Mutating an antibody Fv against a bacterial four-helix bundle

The target is a bacterial four-helix bundle protein, possibly one domain of a larger chain. The antibody's site lies mainly along its C-terminal helix.

Target sequence: MDAWKEAMGLAESVYHSTRGYPVAERYGLTAQMRRAAISVPANIAEGFARRSSKELLQFLSIGAGSLSELDTLVELSSRLGLLEDVAELSRRVDRTSGLVMGLAASIERRVR

Starting antibody: VH: DVQLQESGPSLVKPSQTLSLTCSVTGDSIINNLWSWIRKFPGNRLEYMGYVREERPPIYNPSLKSRISITRDTSKNQYYLDLNSVTTEDTATYYCANDDGEYWGQGTLVTVSA VL: DIVLTQSPATLSVTPGNSVSLSCRASQSVRRLLHWYQQKSHESPRLLIKYDSVRESGIPSRFRGRGRGTRFRLSINSVETEDFGMYFCQQAREFPLTFGGGTKLEIK

Numbering is sequential along each chain, and antibody residues are marked VH or VL. All structures and effects described here were predicted by a model, and none was checked by experiment.

At the start, VH Asp98 and Asp99 formed salt bridges with target Arg109, while VH Leu33 lay against Arg109 and Arg110. VH Tyr50, Arg52 and Arg55 hydrogen-bonded to the target's backbone near its end. VL Arg31, Leu32, Tyr50 and Val53 covered the helix from target Asp94 to Gly102, and VL Lys49 and Arg67 paired with acidic target residues. Each variant was built on the running best and compared with it.

The first variant combined VH D98G with VL L32D/V53Y, and computed binding went down sharply. The model could not place it reliably, so its new contacts are unknown. Glycine removed the charge that had paired with target Arg109, aspartate replaced a leucine resting on target Met101, and tyrosine added bulk beside target Arg95 and Leu99. Any of these could have been costly.

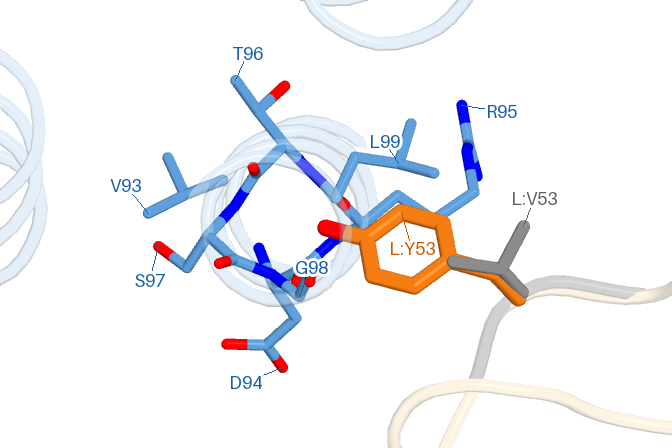
VL V53Y is overlaid on the earlier pose near target Arg95 and Leu99, with the old side chain gray, the new one orange and target residues blue. These views use one predicted model apiece and draw its polar contacts as dashes; the description keeps to bonds found in a majority of the models.

VH N31Q with VL Y50A/L96T had a strongly negative predicted effect and gave no dependable structure. VH Asn31 had only grazed the target, and VL Leu96 had no stable contact. VL Tyr50 is the likeliest suspect, since it had covered target Gly98, Leu99 and Gly102. Glycines leave an open patch on a helix that a ring can cover and alanine hardly can.

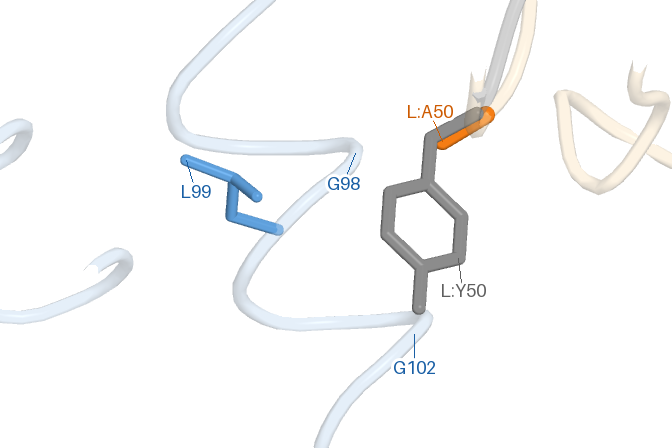
VL Y50A is overlaid on the earlier pose beside target Gly98, Leu99 and Gly102.

With VH N32G and VL R31Y/L96F, predicted binding was improved. VL Tyr31 exchanged arginine's salt bridge to target Asp94 for a hydrogen bond, kept the packing on Asp94, Ser97 and Met101, and extended it to Gly98. VL Phe96 reached target Arg109, whose flat, charged end suits an aromatic neighbor. VL Leu32 gained target Ala105, although VL Arg67 lost its bridge to Asp94 and VH Gly32 made no lasting contact. The added packing may explain the gain, and this variant became the running best.

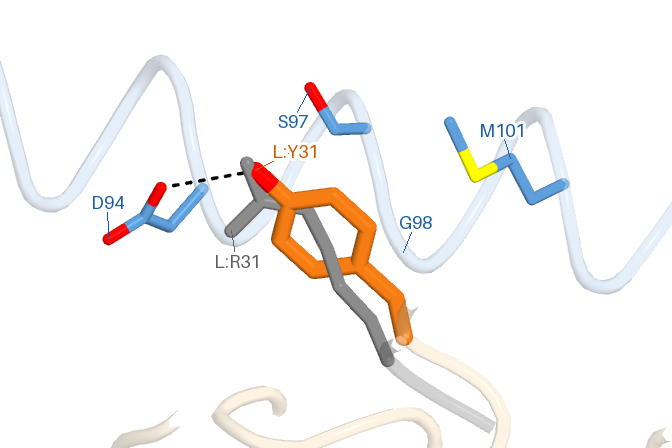
VL R31Y is shown with target Asp94, Ser97, Gly98 and Met101.

VH R55E with VL A91D greatly reduced predicted binding, leaving the complex uncertain. VH Arg55 had rested on target Val111 and donated a hydrogen bond to its backbone, which a glutamate side chain cannot do. VL Ala91 had lightly touched target Ala105 and Arg109. An aspartate there might attract the arginine, but could be costly to bury.

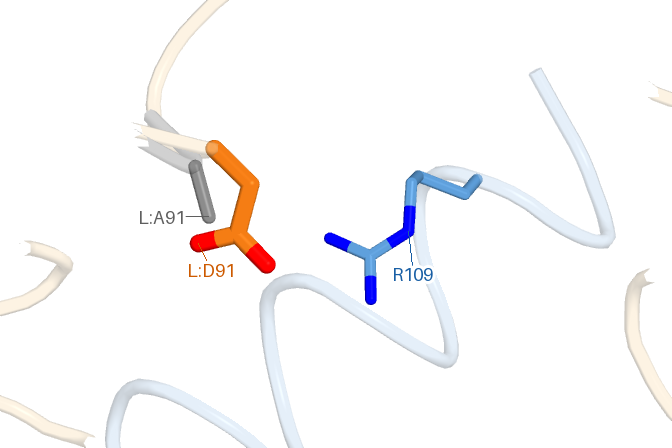
VL A91D is overlaid on the earlier pose near target Arg109.

Computed binding went down for VH D99N with VL R30D/Y31R. Neutral VH Asn99 lost the salt bridge to target Arg109, and VL Asp30 only skimmed target Met101, where the longer arginine had packed. VL Arg31 regained its bridge to target Asp94 but no longer packed against it. That restored charge pair apparently could not offset the losses.

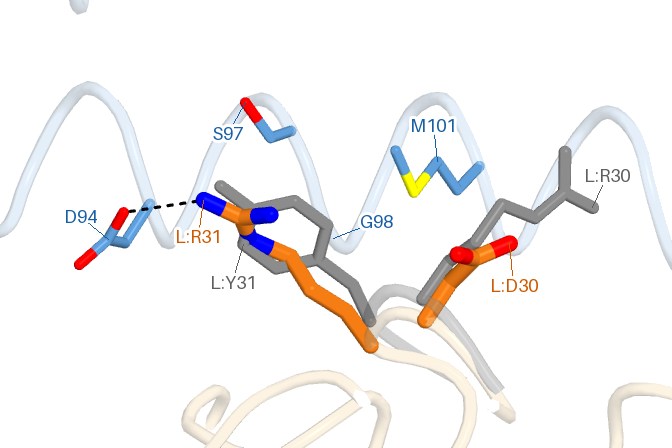
VL R30D/Y31R is shown with target Asp94, Ser97, Gly98 and Met101.

For VH L33V/R55G with VL Y31K, the predicted effect was negative. VH Val33 and VL Lys31 kept their predecessors' packing partners, but the lysine lacked tyrosine's hydrogen bond to target Asp94, and VH Gly55 let go of Val111. VH Glu53 and Glu54 gained backbone hydrogen bonds to target Arg110, while VH Arg52 lost its bond to Arg109 and VL Arg67 its bridge to Asp71. The exchange seems to have been unfavorable overall.

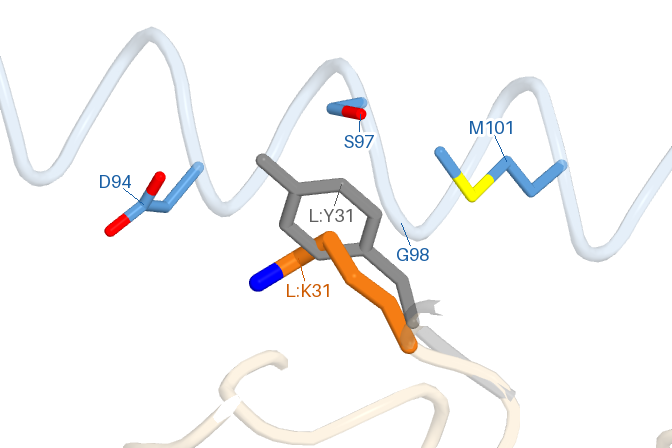
VL Y31K is shown with target Asp94, Ser97, Gly98 and Met101.

Next came VH E53Q/D98I with VL L32K, for which computed binding fell steeply. No trustworthy pose emerged. VH Glu53 had been peripheral, but isoleucine could not replace the bridge from VH Asp98 to target Arg109. Lysine also brought a charge to a position that had faced nonpolar target Met101 and Ala105.

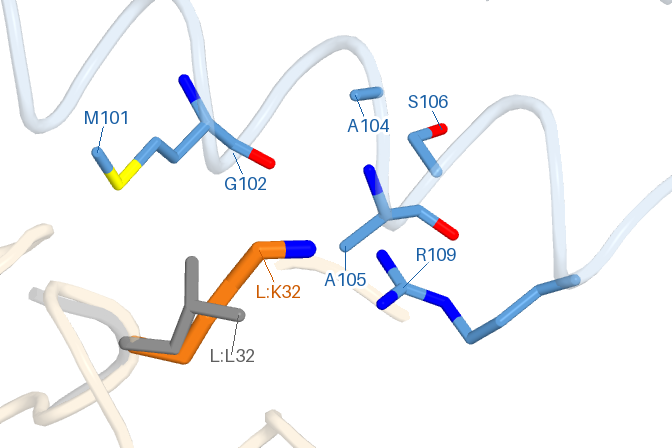
VL L32K is overlaid on the earlier pose near target Met101, Ala105 and Arg109.

Predicted binding was much reduced by VH R52Y with VL L32R/Y50L, and the antibody's placement was unresolved. VH Arg52 had hydrogen-bonded to the backbone of target Arg109 and Arg112. Helix ends expose carbonyl oxygens, which arginine is well suited to meet. The VL mutations put a charge at the nonpolar Met101 contact and removed the ring over target Gly98 and Gly102, so blame cannot be assigned singly.

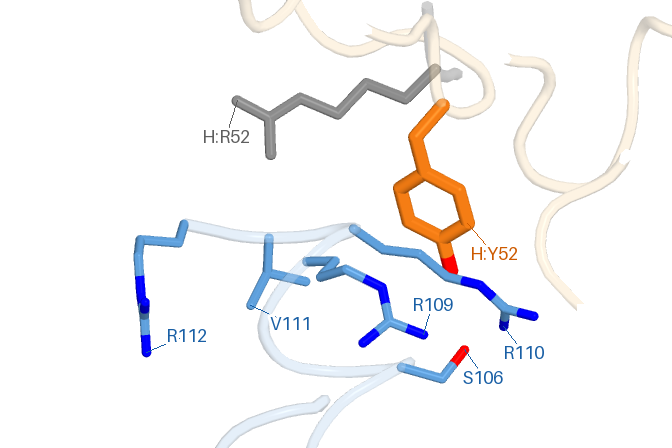
VH R52Y is overlaid on the earlier pose beside target Arg109 through Arg112.

VL Y31R/A91V reduced predicted binding. VL Arg31 formed a salt bridge with target Asp94 but stopped packing on Asp94 and Gly98, while VL Val91 only brushed Arg109. New contacts appeared elsewhere, including hydrogen bonds from VH Arg52 and VL Ser52 to the target backbone. Every replacement of VL Tyr31 so far had accompanied a decline, suggesting that the ring suited this surface better than a positive charge.

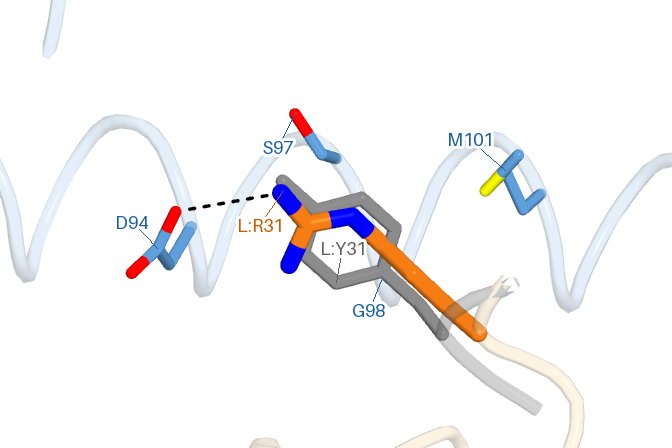
VL Y31R is shown with target Asp94, Ser97, Gly98 and Met101.

VH E101D with VL A91I had a positive predicted effect. The contacts do not explain it: VH residue 101 stayed clear of the target, VL Ile91 only grazed target Arg109, and VH Arg52 lost its packing on Arg110. Isoleucine may have filled space that supported the loops. Both mutations were carried forward in the new running best.

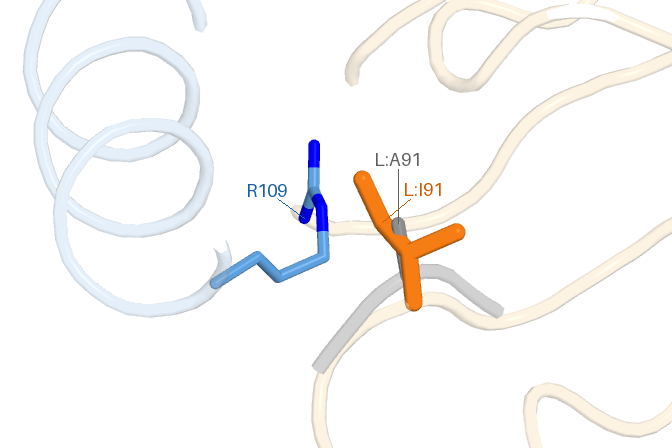
VL A91I is shown near target Arg109.

Computed binding went far down with VH R52Y/D98E and VL S52T, and no reliable complex was obtained. VH Arg52, with its bonds to the target backbone, was again replaced. Glutamate kept the charge of VH Asp98, but its extra length may have fitted target Arg109 poorly. VL Ser52 had only marginal contact with target Asp94 and Arg95.

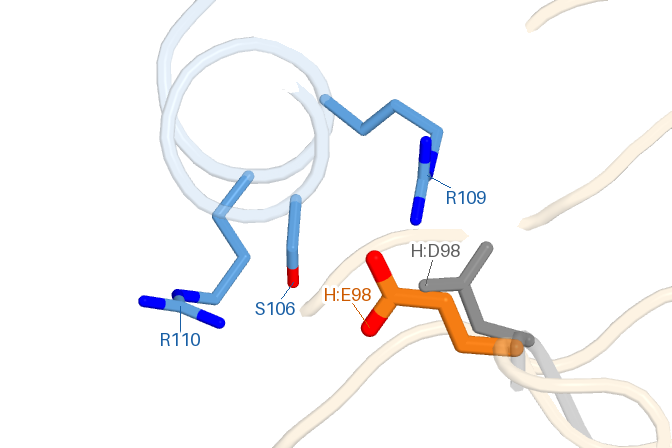
VH D98E is overlaid on the earlier pose near target Ser106, Arg109 and Arg110.

The predicted effect of VH R55E with VL Y31F/Y50G was strongly negative, and the pose was uncertain. Phenylalanine lacked the hydroxyl that VL Tyr31 offered target Asp94, and glycine removed the ring spanning target Gly98, Leu99 and Gly102. VH Arg55 had only a light hold in this running best, which points tentatively to the VL changes.

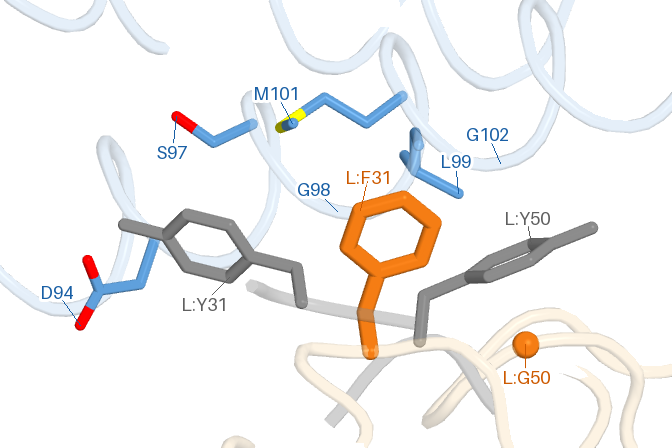
VL Y31F/Y50G is shown with target Asp94, Gly98, Met101 and Gly102.

VH Y50W with VL Y50L/S52K lowered computed binding substantially, without yielding a dependable pose. VH Tyr50 had just touched target Arg109, and tryptophan may have crowded it. Branched leucine probably covered the target's glycines less well than flat VL Tyr50, while VL Lys52 put a positive charge near target Arg95 as well as Asp94.

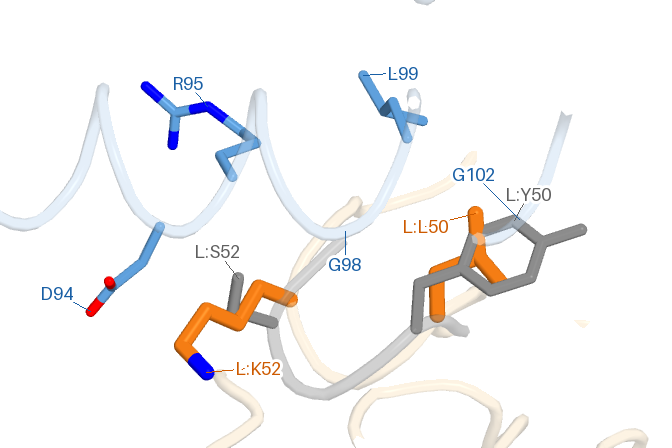
VL Y50L/S52K is overlaid on the earlier pose along target Asp94 to Gly102.

VL I91V/F94L left predicted binding essentially unchanged. Valine grazed target Arg109 as isoleucine had, and VL residue 94 made no persistent contact in either form. VH Asp98 lost packing on Arg109 and VL Tyr50 on target Leu99, with little apparent consequence. The running best stayed as it was.

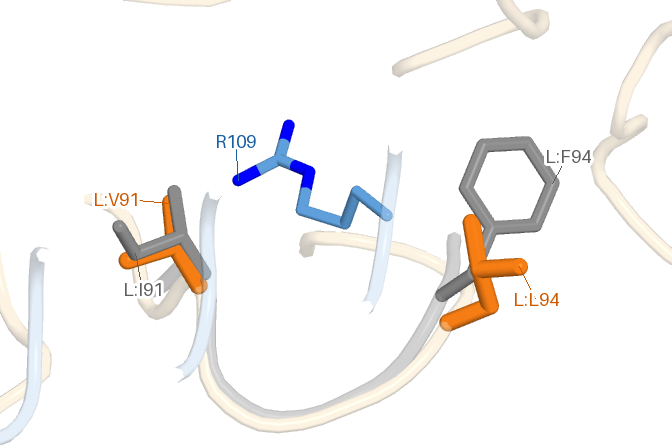
VL I91V/F94L is shown with target Arg109.

With VL R30M/I91F/F96W, computed binding dropped markedly. The contacts say little about why: VL Met30 still lay on target Met101, VL Trp96 on Arg109, and VL Phe91 remained marginal. VH Asp98 lost its packing on Arg109, but that had been tolerated in the preceding variant. Enlarging neighboring side chains in the same loop may have strained it.

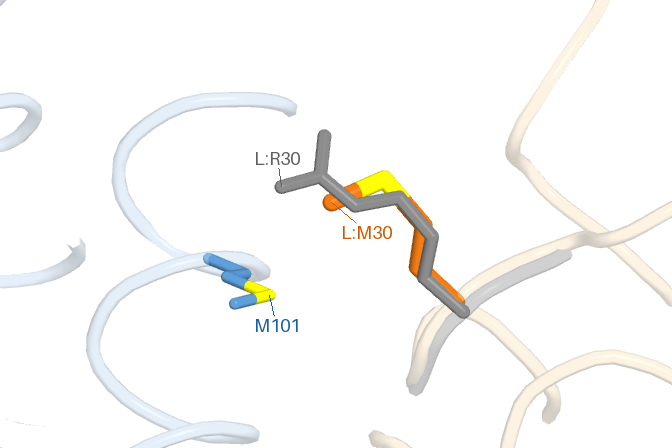
VL R30M is shown beside target Met101.

For VH I29V with VL D51S/F94L, computed binding went up. None of these positions had a stable target contact before or after, and VH Asp98 again lost packing on target Arg109, so the interface offers no clear explanation. An indirect effect on loop shape is possible. This variant became the running best.

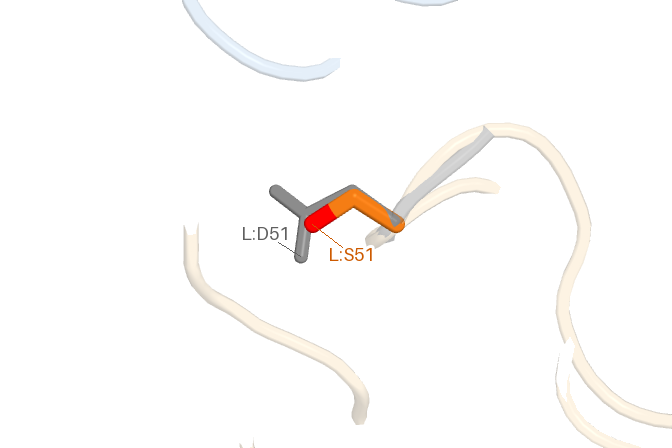
VL D51S is shown, with no target residue close enough to be drawn.

VH L33I with VL L32W/I91R had a large negative predicted effect. VH Ile33 still packed against target Arg109 and Arg110, and VL Trp32 kept Met101 and Ala105 while adding a hydrogen bond to the Met101 backbone. However, VL Arg91 placed a positive charge close to Arg109, and VH Tyr50 lost its bond to that residue's backbone. Repulsion is a plausible cause, though tryptophan's bulk may also have mattered.

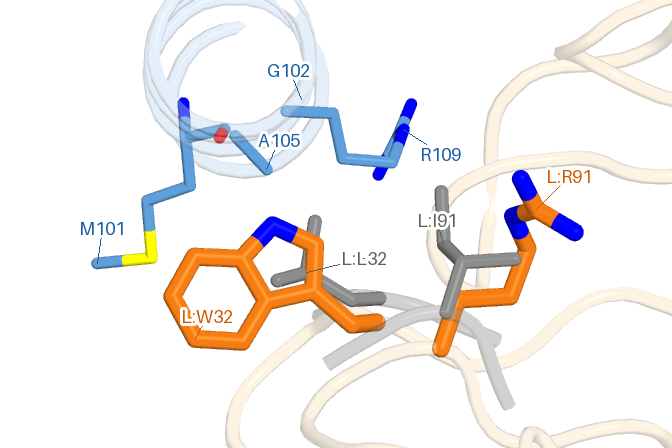
VL L32W/I91R is shown with target Met101, Gly102, Ala105 and Arg109.

Predicted binding was sharply reduced by VH R55K with VL L32F. VH Lys55 rested on target Val111 without arginine's hydrogen bond to its backbone. VL Phe32 retained target Met101 and Ala105, but VL Arg30 lost contact with Met101, perhaps displaced by the larger ring. Preserving charge and hydrophobicity was not enough in this pair.

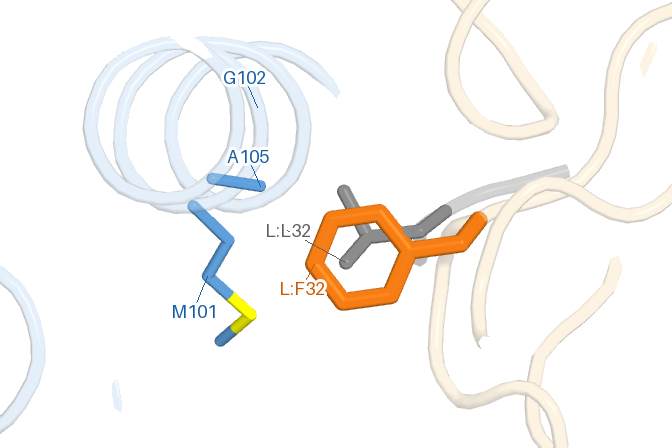
VL L32F is shown with target Met101, Gly102 and Ala105.

The best design overall carried VH I29V/N32G/E101D and VL R31Y/D51S/A91I/F94L/L96F. Its predicted binding was greatly improved over the start, and its interface was modelled with confidence.

Final antibody: VH: DVQLQESGPSLVKPSQTLSLTCSVTGDSVINGLWSWIRKFPGNRLEYMGYVREERPPIYNPSLKSRISITRDTSKNQYYLDLNSVTTEDTATYYCANDDGDYWGQGTLVTVSA VL: DIVLTQSPATLSVTPGNSVSLSCRASQSVRYLLHWYQQKSHESPRLLIKYSSVRESGIPSRFRGRGRGTRFRLSINSVETEDFGMYFCQQIRELPFTFGGGTKLEIK

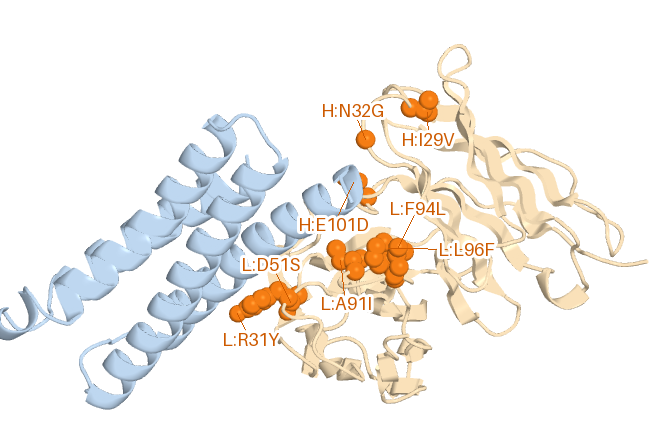
The whole final complex is shown with the target pale blue, the antibody pale orange and side chains that differ from the start as orange spheres.

Because mutations were always combined, the lessons for single positions are inferences. Along the target's helix, the predictions favor tyrosine at VL 31, bonding to Asp94 and packing as far as Met101, and tyrosine at VL 50 over Gly98, Leu99 and Gly102. They favor leucine at VL 32 against Met101 and Ala105, flanked by VL Arg30 on Met101 and VL Val53 on Arg95 and Leu99.

Around target Arg109, they favor aspartate at VH 98 for the salt bridge, VH Leu33 and VL Phe96 for packing, and a branched aliphatic residue at VL 91. VH Tyr50, Arg52 and Arg55 supply hydrogen bonds to the terminal backbone, while VL Lys49 and Arg67 pair with target Asp2 and Asp71. The predictions argue against removing either VL tyrosine or those backbone-binding arginines, and against charged or aromatic side chains at VL 32 and 91.